# Minibinder design review: TsaE

The target is the bacterial tRNA threonylcarbamoyladenosine biosynthesis protein TsaE.

Target sequence: MEGSIFNYTPLNYINIMIFISRSEEETKDIARNFANNLSLGDVVILTGDLGSGKTTFAKGICSFFGIDESEVSSPSFTILNIYASEKIKIYHFDFYRIEKPDYSDVDSFLEFLYDEKVIKIVEWNKLELDPKFKVISVEIRHVSDNVREIEVLTLK

Starting binder sequence: MTILEIYKYYYNRIKASDDADEMYRIMDEFKGALPRRLAEVEAEYLRSGSERALKNWEQAQIEADASINALQYALERRLAEVAAR

Computed backbone of the complex, before any changes:
């Protein structure tokens, strides 16, 4: 069995799950299983240090929806990558490089973030999100060399 | 220029405008620019026949569709901002 589930729901969340991943492939498997719970309009926020596996998790989400994971990469320089399959579009943001006063680049991409018919994956979120969207927070923490703890929190 | 870079250029022009007629002209220019860019990317695929060029053409079509929707939202938002003054 890849990953472990701990059913814990804090007062500010609808649901919390915790998984242990021991490889990139296990991280992708956890992400594929997680993706089954997503609906159009949902926002997935990925948090974790550089190299923690955020983009690997994004590959897992995208592959569940029929997107070739080899096309998935962190949009650190482009800010936004757009993926599509026969099933769905996914907008993949990375705000790592966005700092004031260059916040105007983020403004232009907010119109994509507000699309209700698309799933959004956001690495390094720096924005307050519109409360109309279901937001799922995925935090990936380093435990040891190949081991990660993946915490999934569904926000109201 | 990629489709998303074209989008950003037109977004900034709409954001900077206080005139609704100008904003509609900017939107029309954008809708004209996309087919021209798509034709350039298609021509590169037809000339080279490469798998990379095919993927670039397919990606440009996806980005163009998304960008039309996004700029329409930006237009509606800016019109409302100006009207509220």
């Amino acid at each position: 069995m890849e990953g472990s589930i701990f059913n814990y729901t804090p007062l500010n969340y609808i649901n919390i799950m915790i998984f242990i991943s021991r490889s990139e492939e296990e991280t992708k498997d956890i992400a594929r299983n997680f993706a089954n719970n997503l609906s159009l309009g949902d926002v997935v926020i990925l948090t974790g240090d550089l190299g923690s596996g955020k983009t690997t998790f994004a590959k897992g989400i995208c592959s569940f929806f029929g997107i070739d994971e080899s096309e998935v990469s962190s949009p650190s320089f482009t800010i936004l990558n757009i993926y599509a399959s026969e099933k769905i579009k996914i907008y993949h943001f990375d705000f790592y490089r966005i700092e004031k006063p260059d916040y105007s680049d983020v403004d232009s991409f907010l119109e994509f973030l507000y699309d209700e018919k698309v799933i959004k994956i956001v690495e390094w979120n720096k924005l307050e999100l519109d409360p109309k969207f279901k937001v799922i927070s995925v935090e990936i923490r380093h435990v040891s060399d190949n081991v990660r703890e993946i915490e999934v929190l569904t926000l109201k | 220029m990629t489709i998303l870079e074209i989008y950003k250029y037109y977004y900034n022009r709409i954001k900077a405008s206080d005139d609704a007629d100008e904003m509609y002209r900017i939107m029309d220019e954008f809708k004209g620019a996309l087919p021209r860019r798509l034709a350039e990317v298609e021509a590169e695929y037809l000339r080279s026949g490469s798998e990379r060029a095919l993927k670039n053409w397919e990606q440009a079509q996806i980005e163009a569709d998304a960008s039309i929707n996004a700029l329409q939202y930006a237009l509606e938002r800016r019109l409302a901002e100006v009207a509220a003054r």

All structures and outcomes described here are computed predictions, and none has been checked by experiment.

Design 1. Y7V/A70S/R77H ranks far lower than the starting design, which remains the incumbent. In the incumbent, Tyr7 on binder helix 1 hydrogen-bonds to the backbone of target Ser108 and lies against target Phe112. On binder helix 3, Ala70 rests on target Glu111 and Phe112, and Arg77 forms a salt bridge with that glutamate. The variant has no reliable pose. Valine lacks tyrosine's reach and hydroxyl, and histidine is shorter than arginine and mostly neutral, so both helices may lose their hold.

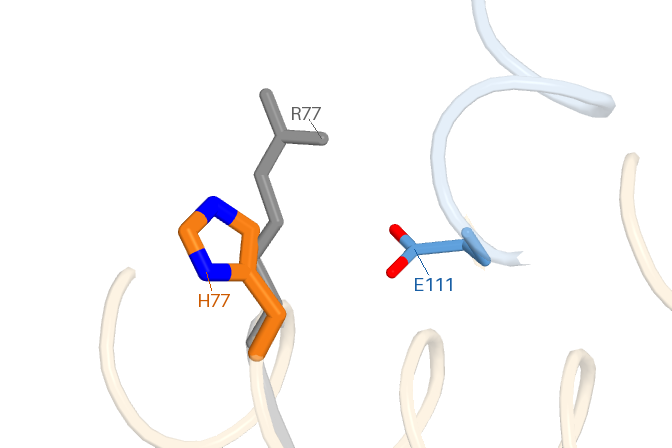
R77H is overlaid on the incumbent's pose near target Glu111, with the old side chain gray, the new one orange and the target blue. These views use one predicted model apiece and draw its polar contacts as dashes; only those that persist from model to model count as bonds in the text.

Design 2. A43G/Q72G/Y73F ranks higher and becomes the incumbent. On binder helix 3, Tyr73 lies against target Glu111, whereas its replacement, Phe73, meets target Asp115. Binder positions 43, on helix 2, and 72 make no lasting target contact before or after. Elsewhere, target Ile82 exchanges its contact with binder Leu4 for one with binder Ala66. This suggests a small shift in seating, but no single substitution can be credited.

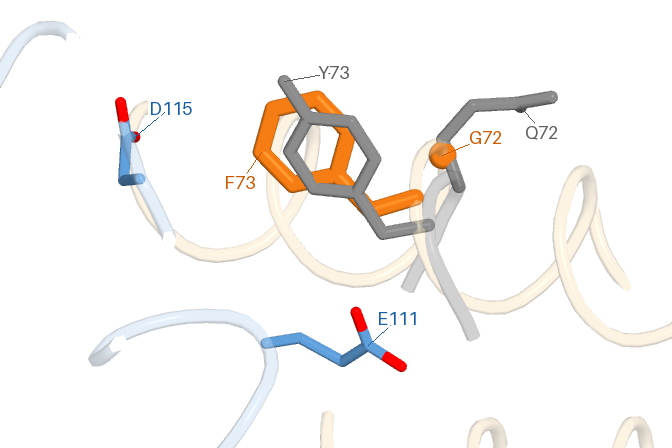
Y73F and Q72G are shown with target Glu111 and Asp115.

Design 3. L4K/E63I/D65A/S67G is predicted to be very harmful. In the incumbent, Leu4 on helix 1 makes a hydrophobic contact with target Phe112, and Asp65 on helix 3 pairs with target Lys89. Binder Glu63 and Ser67 only graze target Ile82 and Phe112, respectively. The variant cannot be placed with confidence, plausibly because it brings a charge to a hydrophobic patch while removing a salt bridge.

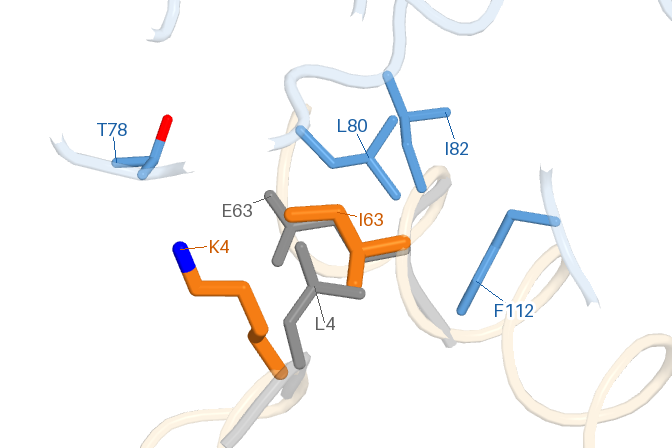
L4K and E63I are overlaid on the incumbent's pose near target Leu80, Ile82 and Phe112.

Design 4. Y7F/D65E/S67D/A74L ranks far lower, and its binding mode is uncertain. Phenylalanine keeps the ring of binder Tyr7 but lacks the hydroxyl for bonding to target Ser108. Glutamate lengthens the partner of target Lys89, binder Asp67 brings a charge near target Phe112, and leucine adds bulk where binder Ala74 meets target Glu111. Any of these could disturb the fit.

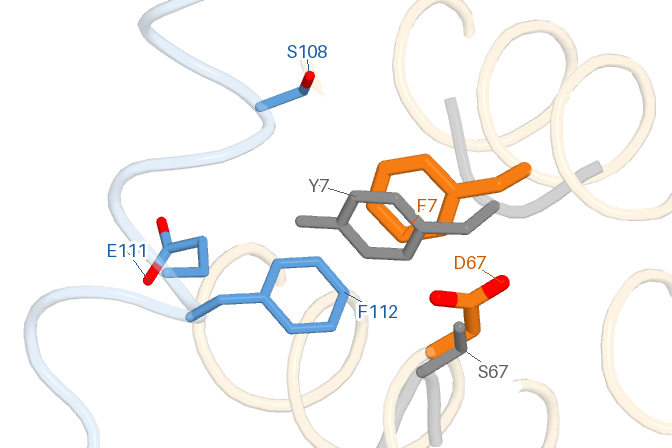
Y7F and S67D are overlaid on the incumbent's pose near target Ser108, Glu111 and Phe112.

Design 5. With Y7L/Y11F/F73D/R77K, the binder ranks far lower. No dependable pose emerges, so only the old contacts offer clues. Leucine cannot make the side-chain hydrogen bond of binder Tyr7, and position 11 on helix 1 loses its hydroxyl beside the polar target residues Asp107, Ser108 and Glu111. Binder Asp73 would face target Asp115, probably with repulsion, while Lys77 keeps a positive charge for target Glu111 but has less reach.

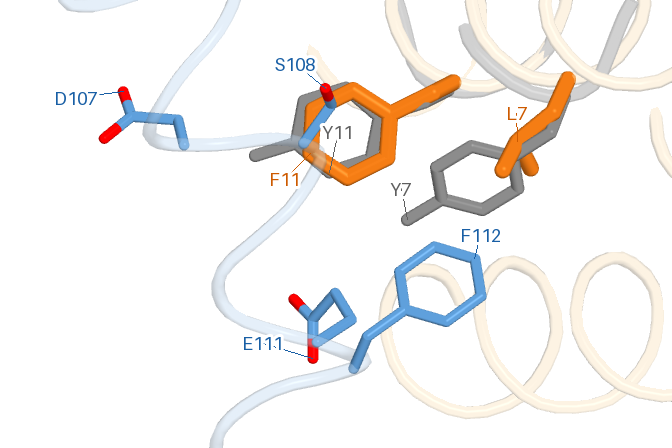
Y11F and Y7L are overlaid on the incumbent's pose near target Asp107, Ser108, Glu111 and Phe112.

Design 6. Y11Q/K15R is predicted to be strongly harmful. In the incumbent, Tyr11 covers target Asp107, Ser108 and Glu111, and binder Lys15, a turn further along, forms a salt bridge with that aspartate. The variant finds no convincing position on the target. Since arginine preserves the charge at 15, losing the broad ring at 11 seems the likelier cause, although the two are not tested separately.

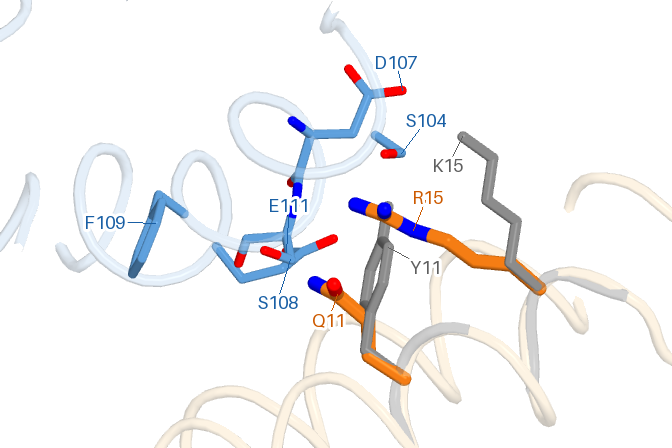
Y11Q and K15R are overlaid on the incumbent's pose near target Asp107, Ser108 and Glu111.

Design 7. L4F/Y7I/L75K ranks lower. Where binder Leu4 touches target Phe112, Phe4 also reaches target Leu80, Ile82 and Phe109. Binder Ile7 keeps the Phe112 contact but loses both the packing and the hydrogen bond with target Ser108, and position 75 stays off the interface. The salt bridge from binder Asp65 to target Lys89 also disappears, as does the contact of binder Ala66 with target Ile82. Wider hydrophobic coverage apparently does not repay these losses.

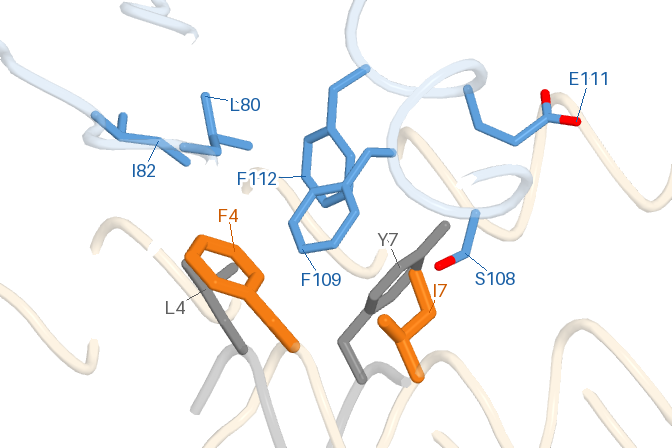
L4F and Y7I are shown with target Leu80, Ile82, Ser108, Phe109 and Phe112.

Design 8. N12K/F30L/V41L/E58R is predicted to be helpful, and all four substitutions pass into the new incumbent. They are spread over the three binder helices, and none of these positions steadily touches the target before or after. Binder Lys8 gains a contact with target Phe109, while binder Ala66 loses target Ile82. The added positive charge may suit this acidic site, or the bundle may pack differently, but the contacts do not explain the gain.

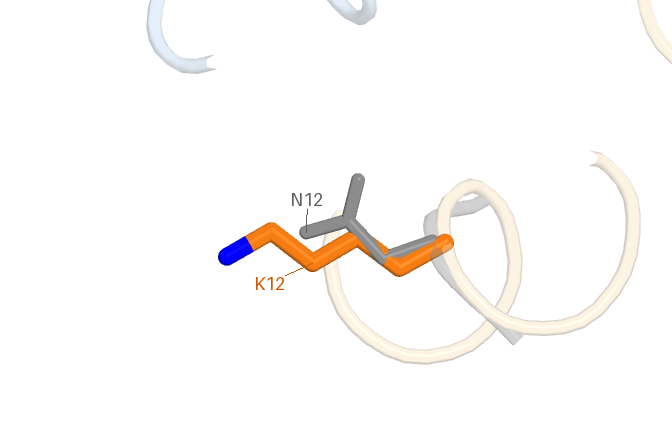
N12K is shown with no target residue close enough to draw.

Design 9. L4F/D18N/M27F/L75K ranks about level with the incumbent and is not kept. Binder Phe4 again extends beyond target Phe112 to Leu80, Ile82 and Phe109, while binder Lys8 loses its contact with Phe109. The other substituted positions have no lasting target contact. Because L4F and L75K are tolerated here, Y7I becomes the main suspect in design 7, although the backgrounds differ.

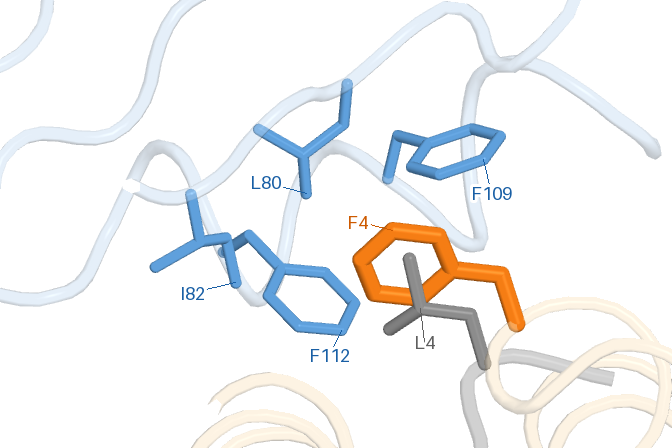
L4F is shown with target Leu80, Ile82, Phe109 and Phe112.

Design 10. L4F/E76D is predicted to be harmless but brings no gain, so the incumbent stays. Binder Phe4 adds target Leu80 and Ile82 to the existing Phe112 contact, binder Lys8 again loses target Phe109, and position 76 remains outside the interface. The larger ring seems to fit this hydrophobic patch without serving it better than leucine.

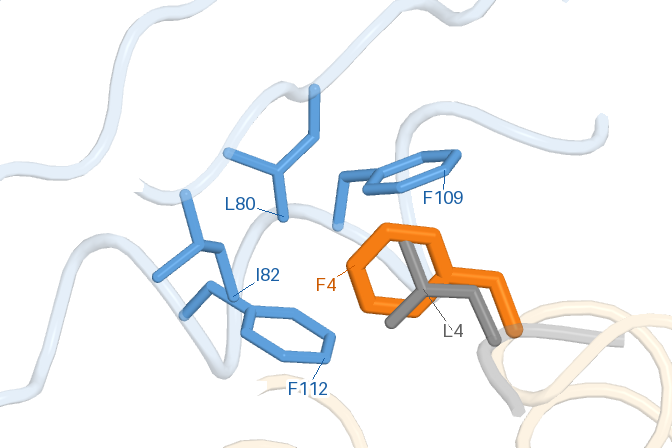
L4F appears beside target Leu80, Ile82, Phe109 and Phe112.

Design 11. Y11L/I62M/S67V/A74K ranks far lower and yields no trustworthy pose. Leucine at binder position 11 offers only hydrocarbon to target Asp107, Ser108 and Glu111. Along helix 3, the other substitutions put longer or bulkier side chains where Ile62 meets target Ala84, Ser67 skims target Phe112 and Ala74 meets target Glu111. Lost polarity and crowding are both plausible causes.

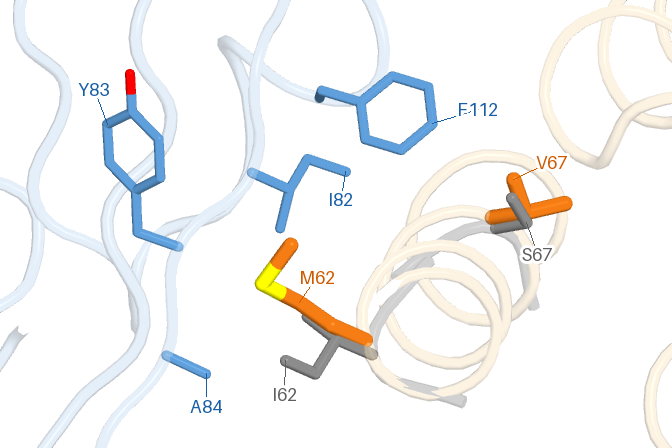
I62M and S67V are overlaid on the incumbent's pose near target Ile82, Ala84 and Phe112.

Design 12. Y11R/F73Y ranks higher and takes over as the incumbent. Binder Arg11 keeps the tyrosine's packing, and adds salt bridges to target Asp107 and Glu111 and hydrogen bonds to the backbone of Asp107 and Ser108. Its long, positively charged side chain is well matched to acids a helical turn apart. Binder Phe73 by now touches target Glu111 and Asp115, and the restored tyrosine also lies against target Tyr114 and bonds to its backbone. Binder Tyr7 leaves target Ser108 to bond with Glu111 and touch Phe109, while binder Lys8 picks up Ser108. The richer polar network probably explains the gain, but each substitution's share is unknown.

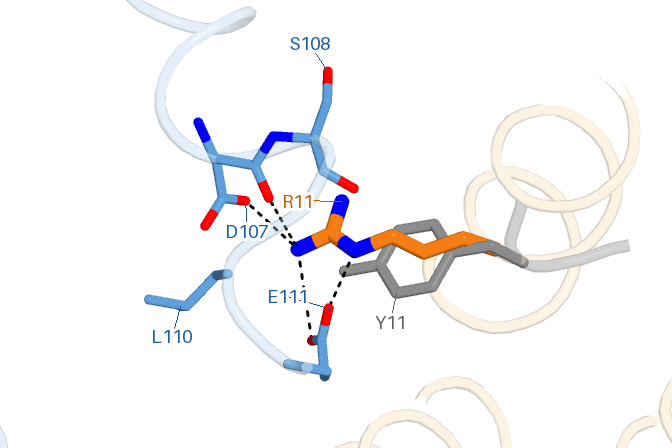
Y11R is shown with target Asp107, Ser108, Leu110 and Glu111.

Design 13. R11L/A66F is predicted to be very harmful, leaving the binder's placement unresolved. Leucine can make none of the salt bridges or side-chain hydrogen bonds of binder Arg11. Binder Ala66, on helix 3, sits against target Tyr91 and Phe112, where a phenyl ring may not fit. Either change could account for the drop.

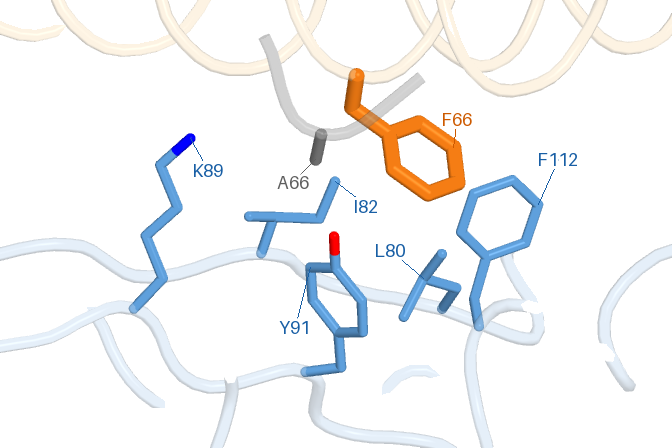
A66F is shown with target Ile82, Lys89, Tyr91 and Phe112.

Design 14. L4K/D65E/A70L ranks far lower. Binder Leu4 now nestles among target Leu80, Phe109 and Phe112, an unfavorable setting for a charged lysine. Leucine may crowd the spot where binder Ala70 meets target Glu111 and Phe112, and glutamate at 65 could misalign the salt bridge to target Lys89. With no reliable pose for the variant, these remain inferences.

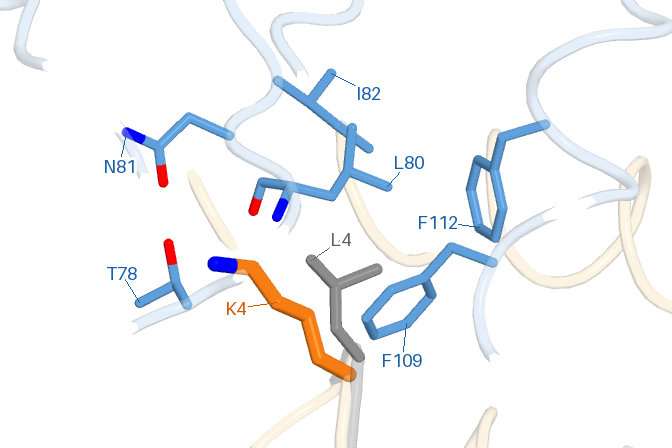
L4K is overlaid on the incumbent's pose near target Leu80, Ile82, Phe109 and Phe112.

Design 15. The pair L4N/A66D is predicted to be strongly harmful and gives no well-defined complex. Both substitutions put polar groups at nonpolar contacts, with position 4 facing target Leu80, Phe109 and Phe112, and position 66 facing target Tyr91 and Phe112. Burying an amide or a carboxylate there would probably strip away its water with little compensation.

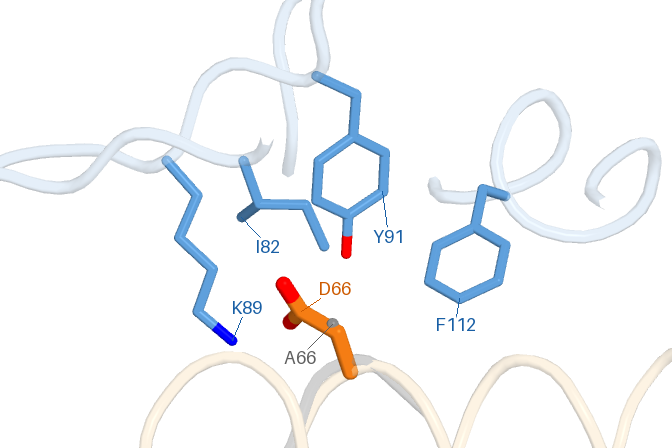
A66D is overlaid on the incumbent's pose near target Ile82, Lys89, Tyr91 and Phe112.

Design 16. Y7M/K8N/Q59R/A66M ranks far lower, and its pose is uncertain. Methionine cannot reproduce the hydrogen bond from binder Tyr7 to target Glu111, and asparagine lacks the reach of binder Lys8 along target Ser108 and Phe109. On helix 3, arginine may disrupt the bond from Gln59 to the backbone of target Ile82, while Met66 adds bulk against target Tyr91 and Phe112. These effects cannot be separated.

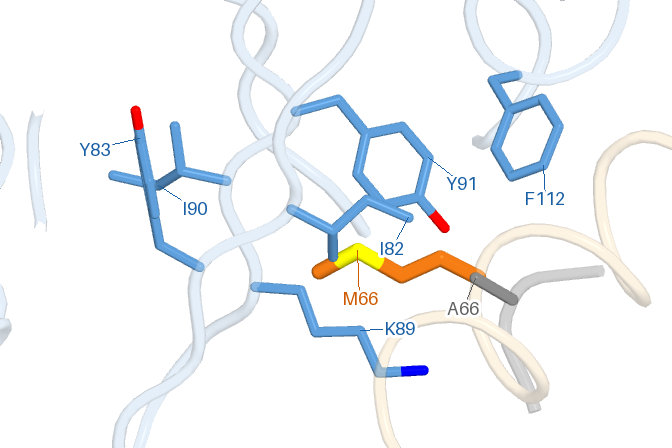
A66M is overlaid on the incumbent's pose near target Ile82, Lys89, Tyr91 and Phe112.

Design 17. K8R/K15R/A66L/R77Y is predicted to be very harmful. Binder Arg8 gains a salt bridge to target Asp105, and position 15 loses only a marginal contact with target Asp107. However, binder Leu66 gives up target Phe112 for Ile82 and Lys89 while keeping Tyr91. Binder Tyr77 merely brushes target Glu111, losing arginine's salt bridge and its hold on target Tyr114. Binder Ile62 also parts from target Ala84, binder Asn69 loses a hydrogen bond to target Asp115, and binder Arg11 loses its packing against Asp107. The pattern suggests that helix 3 is unseated.

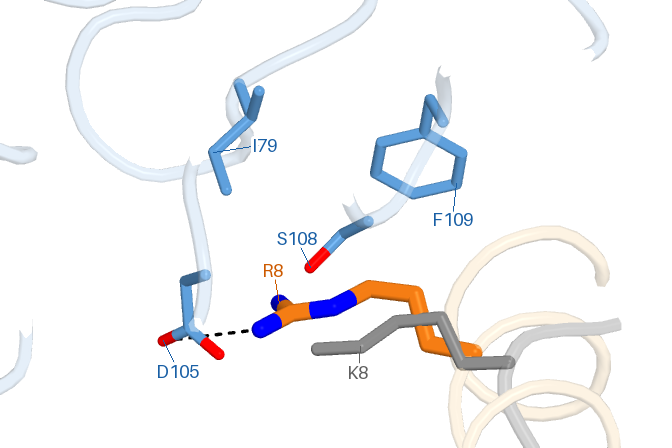
K8R is shown with target Asp105, Ser108 and Phe109.

Design 18. N69H/A70S ranks about the same as the incumbent, which is retained. Binder His69 touches target Asp115 in place of asparagine's hydrogen bond, and Ser70 keeps alanine's contacts with target Glu111 and Phe112. Serine appears small enough for this position, which suggests that Y7V or R77H, rather than A70S, drives the loss in design 1.

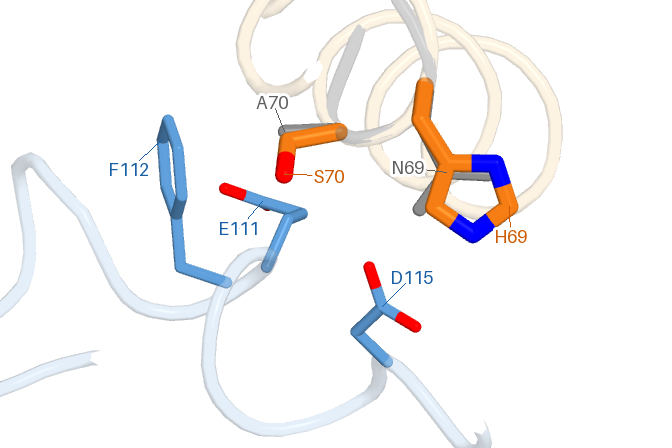
A70S and N69H are shown with target Glu111, Phe112 and Asp115.

The best overall is design 12, which ranks far higher than the start and has a confidently predicted interface. It carries Y11R/N12K/F30L/V41L/A43G/E58R/Q72G, with position 73 back at its original tyrosine.

Final binder sequence: MTILEIYKYYRKRIKASDDADEMYRIMDELKGALPRRLAELEGEYLRSGSERALKNWRQAQIEADASINALGYALERRLAEVAAR

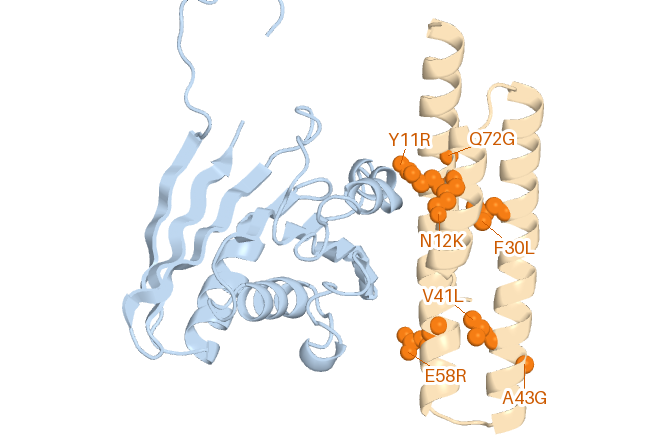
The final complex is shown with the target pale blue, the binder pale orange and the side chains that differ from the start as orange spheres.

The predictions favor a binder whose first and third helices cover the hydrophobic patch around target Phe112 and supply polar partners to the acids beside it. On helix 1, position 4 should be hydrophobic, with leucine and phenylalanine about equal. Position 7 favors tyrosine, which offers both a ring and a hydroxyl, and every design replacing it ranks lower. Arginine is the best-supported choice at 11, where it spans target Asp107 and Glu111.

On helix 3, the predictions favor small side chains at the closest approach, namely alanine at 66 and 74 and alanine or serine at 70. Around them, binder Gln59 and Tyr73 bond to the target backbone, Ile62 covers target Ala84, Asp65 pairs with target Lys89, and Arg77 engages target Glu111 and Tyr114. Position 69 accepts asparagine or histidine. The changes to avoid are polar residues at 4, bulk or charge at 66, large residues at 70 or 74, purely hydrophobic residues or glutamine at 11, and loss of Tyr7, Asp65 or Arg77. These preferences all come from combined substitutions, so those that recur, at positions 4, 7, 11 and 66, deserve the most weight.